User: The target is peptide deformylase from Rhodobacterales.

Target sequence: MANPEVLHESVQLRAHDEASPNLPGVSARIERPRAVTVRFLNELGEIEERDFVGLWATSVQHQIDHLNGKLYVDHLSPLRRKMLVAKSDKLARR

Starting minibinder: MREAARRLVRRVKRARTRAERRRVARRFIREHAADILAAREYRGAFMDELLEEPDLSDDETAEYLEVYREVFEDLIDSGELRYPQ

Predicted starting complex, target first:
């Protein structure tokens, strides 16, 4: 999947606990659209549009965030992000 | 378009086979072709109304969306539907 563009995000959201290797030991509950329509270049170099629902929608949105240099904590308020990072640092110190 | 999408959801859920779902989708797209082709926001109305159905799984919702997309693309590819200039 290359050059993804989200064409539609469902109105209905779904929350999941998300974690990253960049912040070991912590997670946060993140709300994301339950379904998305994504336009992208497939492995043949052709433009393709697909609808993703549920876990597949969550997975593709994670992939898109990664391509754009984003982490799940970027969906949190500045205060919550700071608290989560501090907690992860504390746990890592042992 | 929201009311029309709700009617489509009901008809798609009543269909017993994939072929029946394709026929339901084809009729809907033909009936609303001008609106669907003119406005991008109509692309998501069916998805949003499907998600309001408490008894549909994510897999069922994805299948219904796939059938709809296949029919729409078939109608474009055949020349029956044309994007406005």
């Amino acid at each position: 999947m290359a050059n993804p563009e989200v064409l539609h995000e469902s109105v209905q959201l779904r929350a999941h606990d998300e974690a990253s290797p960049n912040l070991p030991g912590v997670s946060a509950r993140i709300e994301r659209p339950r379904a998305v329509t994504v336009r992208f270049l497939n492995e043949l170099g052709e433009i393709e549009e697909r609808d993703f629902v549920g876990l597949w929608a969550t997975s593709v949105q994670h992939q898109i965030d990664h391509l754009n240099g984003k982490l799940y904590v970027d969906h949190l308020s500045p205060l919550r992000r700071k608290m989560l990072v501090a907690k992860s640092d504390k746990l890592a110190r042992r | 378009m929201r009311e029309a999408a709700r009617r489509l959801v009901r008809r798609v859920k009543r269909a017993r086979t994939r072929a029946e779902r394709r026929r339901v989708a084809r009729r809907f797209i033909r009936e609303h072709a001008a609106d669907i082709l003119a406005a991008r926001e109509y692309r998501g109305a069916f998805m949003d109304e499907l998600l309001e159905e408490p008894d549909l799984s994510d897999d069922e919702t994805a299948e219904y969306l796939e059938v709809y997309r296949e029919v729409f693309e078939d109608l474009i590819d055949s020349g029956e539907l044309r994007y406005p200039q």

All structures and binding effects here are computed, not measured. What does L56V/D58T/A62N/R69H do to the binder?

Model: It ranks far worse. Binder D58 forms salt bridges with target R14 and R34, whereas neutral T58 offers R34 only a hydrogen bond. H69 gives up the bridges to target E49 and D51, N62 still rests against target V53, and V56 loses a marginal contact. Lost charge pairing probably hurts, although binder R43 gains a bridge to D51.

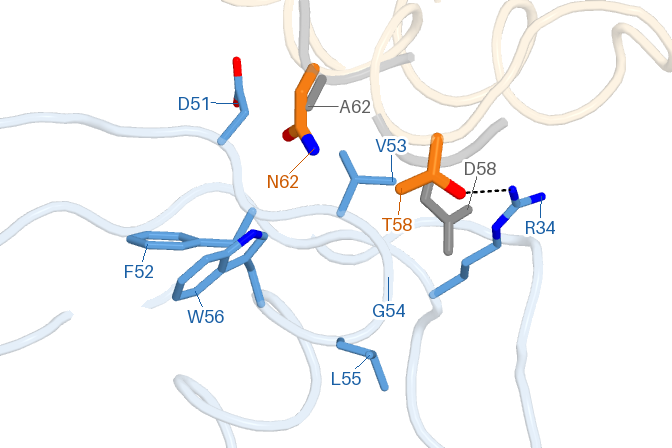
D58T and A62N near target R34 and V53, with old side chains gray, new ones orange and target residues blue. These views use one predicted model apiece and draw its polar contacts as dashes; the text counts only contacts that most of the models share.

User: What about R43Q/L51F/A62L/R69K?

Model: This is predicted to be very damaging. In the parent sequence, R43 and R69 pair with target E49, L51 lies against target Q12 and R34, and A62 meets target V53. The mutant cannot be placed reliably, so lost charge at 43 and crowding at 51 and 62 are only possible causes.

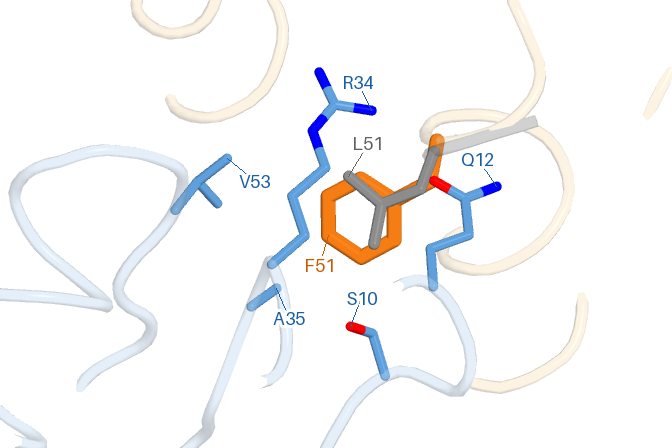
L51F beside target Q12, R34 and A35.

User: And L51Q/L65M/R69N?

Model: It ranks far worse, with no dependable binding geometry. Glutamine makes the binder's hydrophobic position 51 polar, methionine replaces the leucine against target D51, and asparagine removes R69's charge. Any of these could contribute.

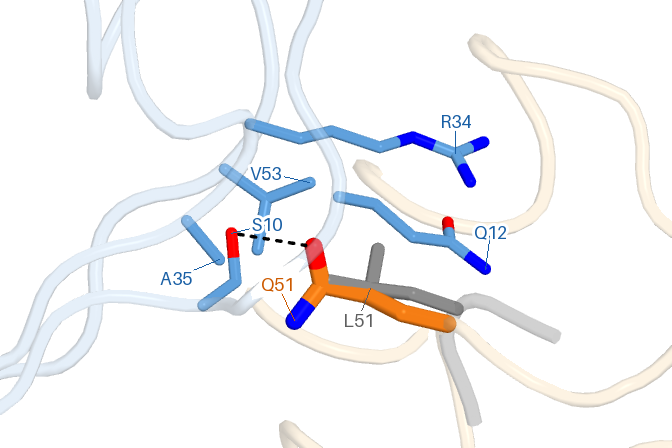
L51Q near target Q12 and R34.

User: How does R43K/D48S/L65Y fare?

Model: Far worse than the parent sequence, and its placement is uncertain. Binder D48 hydrogen-bonds to target H8 and the V11 backbone, which serine may be too short to reach. K43 keeps the charge facing target E49, while Y65 adds bulk near target D51.

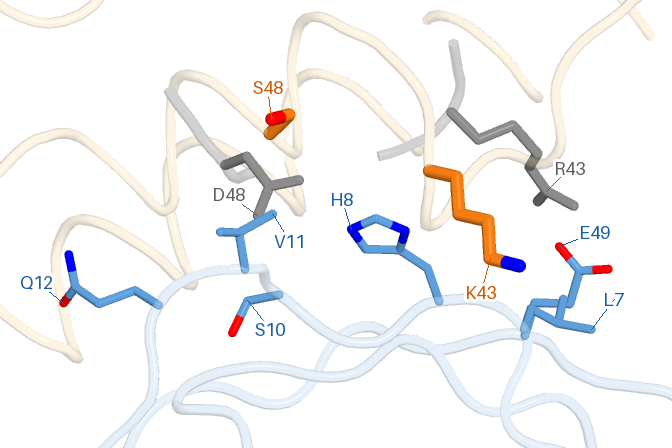
D48S and R43K overlaid on the parent pose, near target H8, V11 and E49.

User: What happens with G44Q/D48L/R69Y?

Model: The set is predicted to be highly damaging. Its contacts are unresolved, but leucine cannot supply binder D48's side-chain hydrogen bonds, nor tyrosine R69's salt bridges. Q44 also adds a long side chain near target H8.

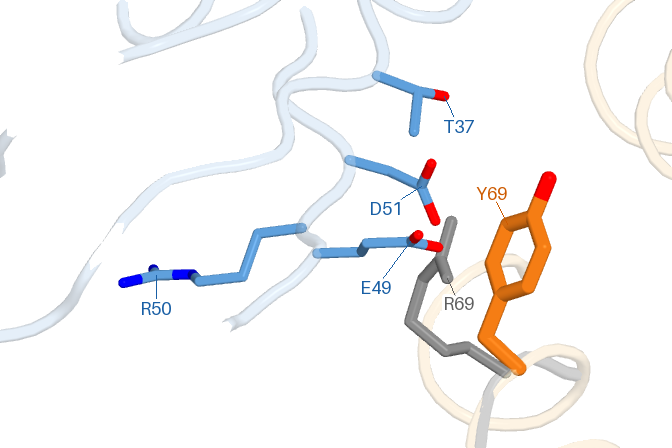
R69Y overlaid on the parent pose, near target E49 and D51.

User: And G44K/E52K/L56Y?

Model: This mutant ranks worse. Binder K44 leans on target H8, which glycine only grazes, but D48 loses its hydrogen bond to H8 and M47 its contact with target V36. The long lysine may disturb its neighbours. Positions 52 and 56 remain peripheral.

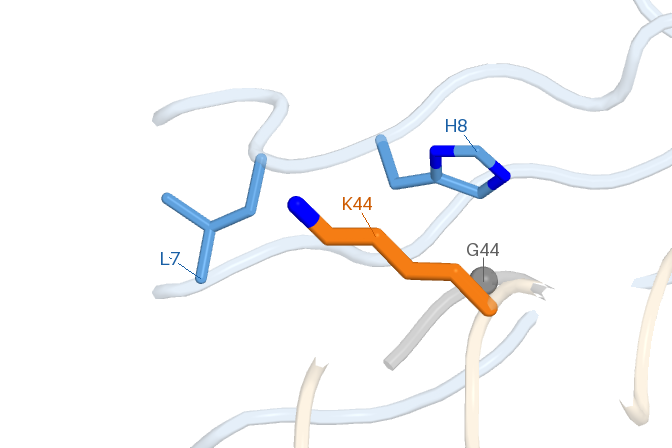
G44K beside target L7 and H8.

User: What does G44A/T61I/F72Y do?

Model: It ranks better and becomes the parent sequence. A44 sets a methyl group against target H8, I61 offers target V53 a more hydrophobic partner, and Y72's hydroxyl hydrogen-bonds to target E49. Binder R43 gains a bond to the E49 backbone and a bridge to target D51, and binder L51's backbone now bonds to target R34. R69 loses its salt bridges, so these appear dispensable here. No single mutation can take the credit.

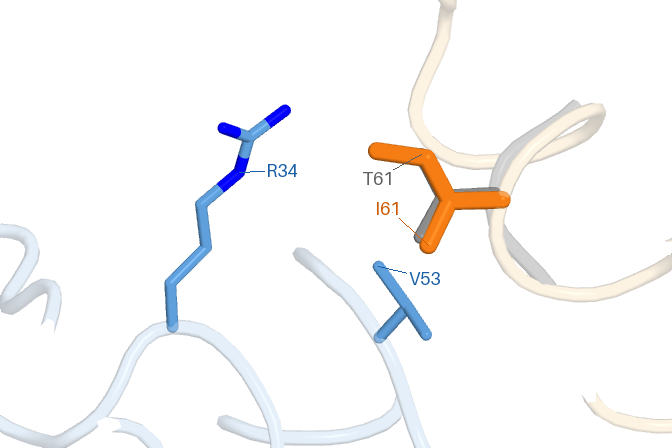
T61I near target R34 and V53.

User: What about V24I/F28A/E41Q/E63D?

Model: It is predicted to be advantageous, and these mutations also join the parent sequence. None of the positions contacts the target steadily, before or after, and binder R69 merely loses a contact with target R50. The contacts do not explain the gain; the helices may settle differently.

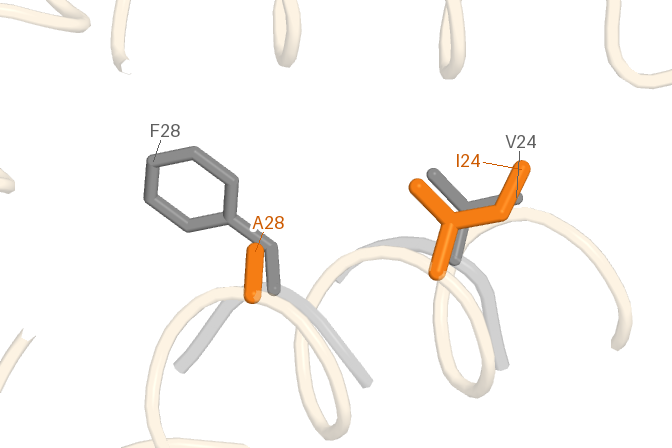
V24I and F28A, with no target residue close enough to draw.

User: How about R40K/R43Y/L65R/R69K?

Model: It ranks far below the new parent sequence and has no reliable placement. Binder R40 and R43 both pair with target E49, and R43 with D51 too. Tyrosine removes that charge at 43, and R65, replacing the leucine beside D51, apparently does not compensate. Both lysines conserve charge.

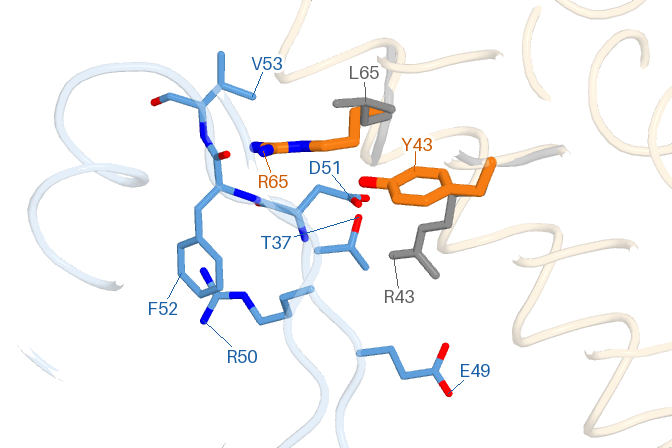
R43Y and L65R overlaid on the parent pose, near target E49, D51 and V53.

User: And A44D/L51E/D58E?

Model: The prediction is severe damage, with the binding mode unclear. Acids replace the binder's nonpolar A44, against target H8, and L51, against target Q12, R34 and A35. Burying those charges may be costly, and E58 lengthens the side chain paired with R34.

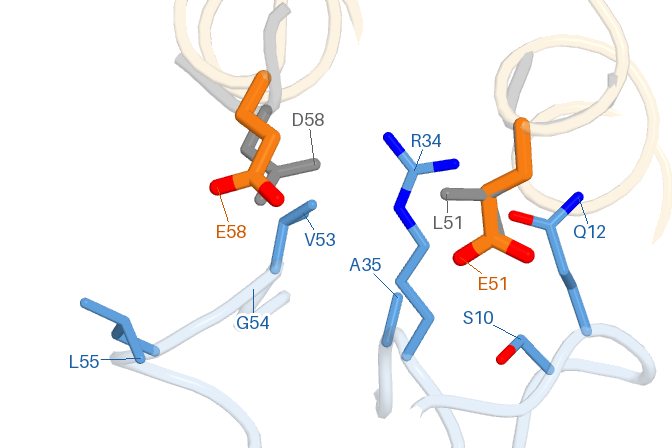
L51E and D58E overlaid on the parent pose, near target Q12, R34 and V53.

User: What does R7E/R26L/Y83P do?

Model: It ranks about the same and is not kept. Binder positions 7 and 26 have no lasting target contact, and P83 loses only a faint brush with target R39.

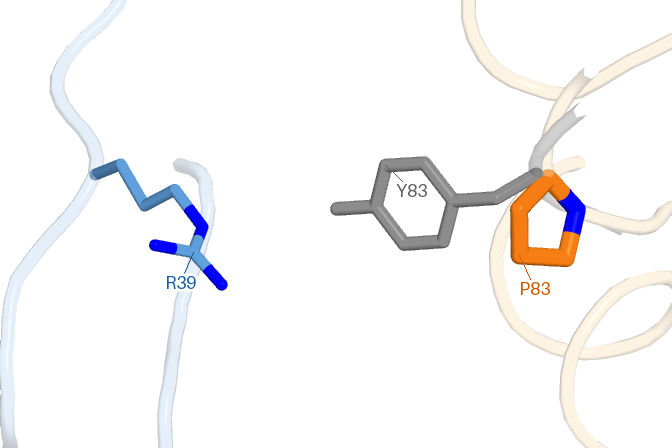
Y83P near target R39.

User: And R43Q/L51W/L56M/Y83W?

Model: This ranks far worse, with no trustworthy pose. Glutamine cannot form binder R43's bridges to target E49 and D51, and tryptophan may be too large for L51's site. L56 and Y83 have little contact to lose.

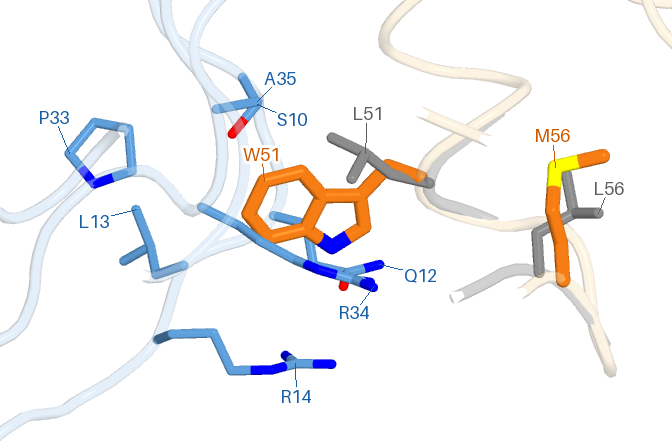
L51W and L56M overlaid on the parent pose, near target Q12, R14 and R34.

User: What happens with M47N/D48E/A62S/E73A?

Model: It is predicted to be very damaging, and its contacts cannot be assigned. Binder M47 spans target S10, A35, V36 and D51, a patch that short, polar asparagine probably fills poorly. However, E48 also lengthens a hydrogen-bonding side chain, and S62 adds polarity beside target V53. E73 is peripheral.

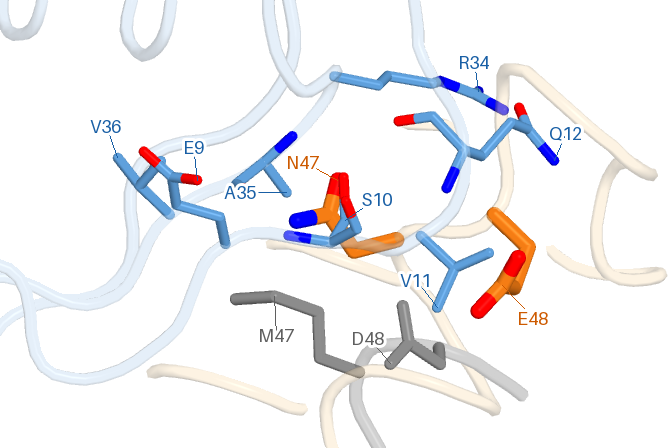
M47N and D48E overlaid on the parent pose, near target S10, V11, A35 and V36.

User: How does R43W/A44G/L51V/R69F rank?

Model: Far worse, without a settled position on the target. The binder loses R43's charge, A44's methyl against target H8 and some of L51's reach, all plausible costs. R69 only skims target E49 in the parent sequence.

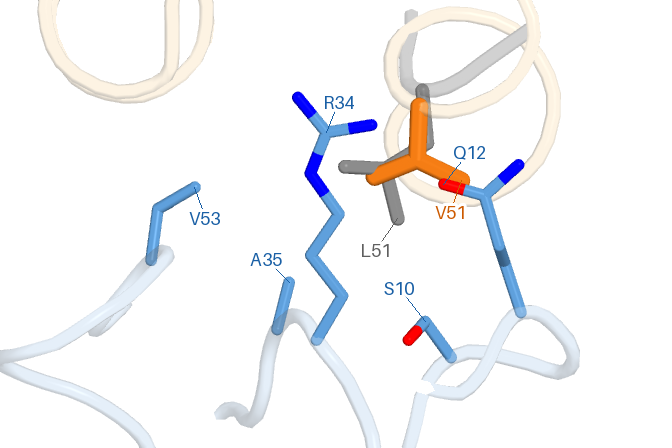
L51V near target Q12, R34 and A35.

User: And L51T/A62K/L65A?

Model: This mutant ranks far worse. Binder T51 keeps the backbone hydrogen bonds to target Q12 and R34 but no longer reaches A35. K62 and A65 still meet target V53 and D51, respectively. Binder M47, D48 and E52 lose contacts with target V36, V11 and Q12, suggesting a looser fit along their helix.

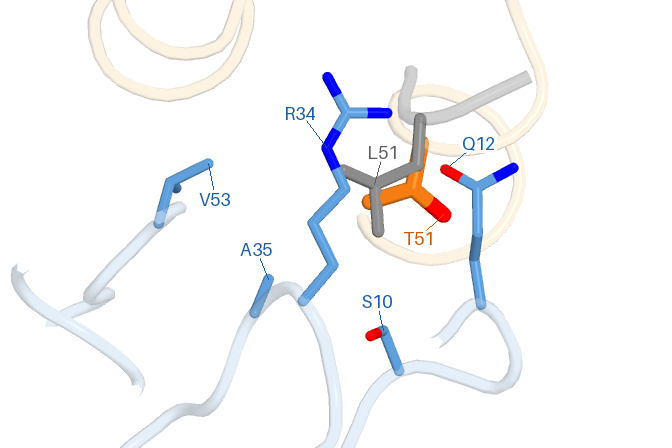
L51T beside target Q12, R34 and A35.

User: What about R40Y/E52Q/R69V/Y83M?

Model: It is predicted to be strongly damaging, leaving the pose uncertain. Binder R40 lies against target L7 and pairs with E49, a bridge tyrosine cannot make. Q52 may alter the hydrogen bond to target Q12, while R69 and Y83 make only glancing contacts.

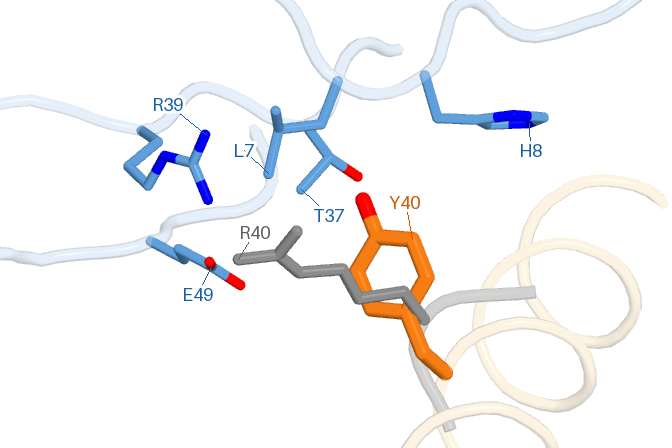
R40Y near target L7, R39 and E49.

User: And A38E/D48E/D59E/E66D?

Model: It is predicted to be tolerated, ranking level with the parent sequence, which stays. Binder E48 preserves the hydrogen bonds to target H8 and the V11 backbone and also touches S10. The other positions contact little or nothing. This suggests D48E alone is not the problem in the earlier M47N-containing mutant.

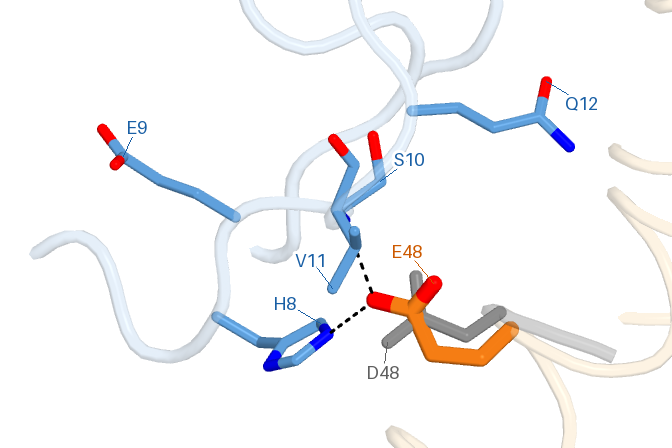
D48E beside target H8, S10 and V11.

User: What does R40K/E52N/L65I do?

Model: It ranks far worse. Binder K40 keeps the bridge to target E49 but leaves L7, N52 loses the hydrogen bond to target Q12, and I65 still touches target D51. Binder R43 and Y72 also lose their hydrogen bonds to E49, so modest substitutions seem to unsettle the wider network.

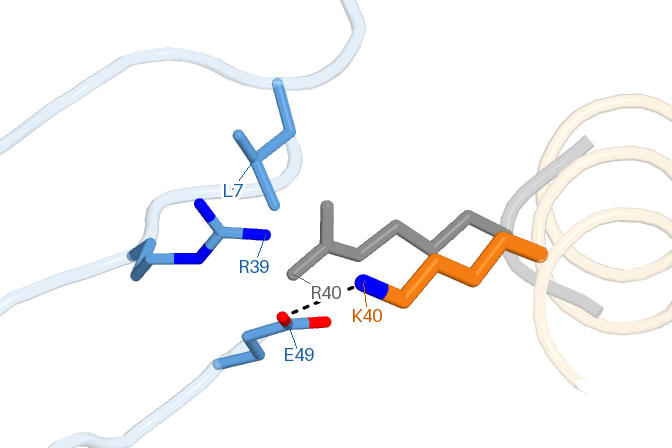
R40K near target L7, R39 and E49.

User: Which design ranks best overall?

Model: The one combining G44A/T61I/F72Y with V24I/F28A/E41Q/E63D, whose interface is confidently predicted.

Final sequence: MREAARRLVRRVKRARTRAERRRIARRAIREHAADILAARQYRAAFMDELLEEPDLSDDEIADYLEVYREVYEDLIDSGELRYPQ

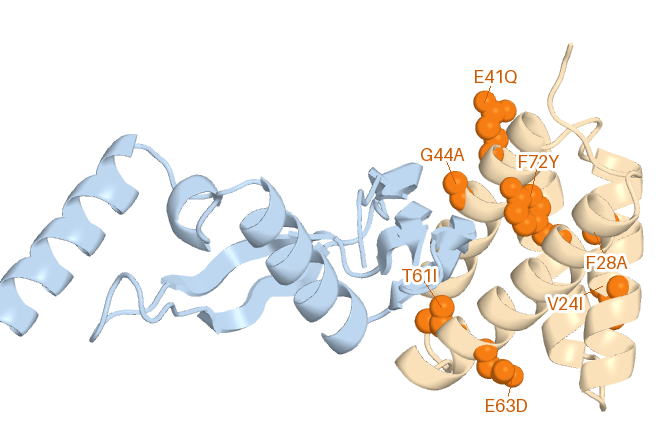
The final complex, with the target pale blue, the binder pale orange and mutated side chains as orange spheres.

User: What does this target want from a binder?

Model: The predictions favor a nonpolar centre flanked by charge pairs and hydrogen bonds. On the binder's third helix, that means small A44 against target H8, M47 across target A35 and V36, and L51 against target Q12 and R34. On the fourth, I61 and A62 cover target V53, and L65 meets target D51.

Around these, they favor binder R40, R43 and Y72 facing target E49, with R43 also reaching D51. Acids suit position 48, either aspartate or glutamate, for target H8 and V11, position 52 for target Q12, and position 58 for target R34.

They disfavor replacing binder R40, R43 or L65, resizing L51, making M47 or L51 polar, and removing the acid at 48 or 58. Every mutant carries several mutations, so these individual preferences remain inferences.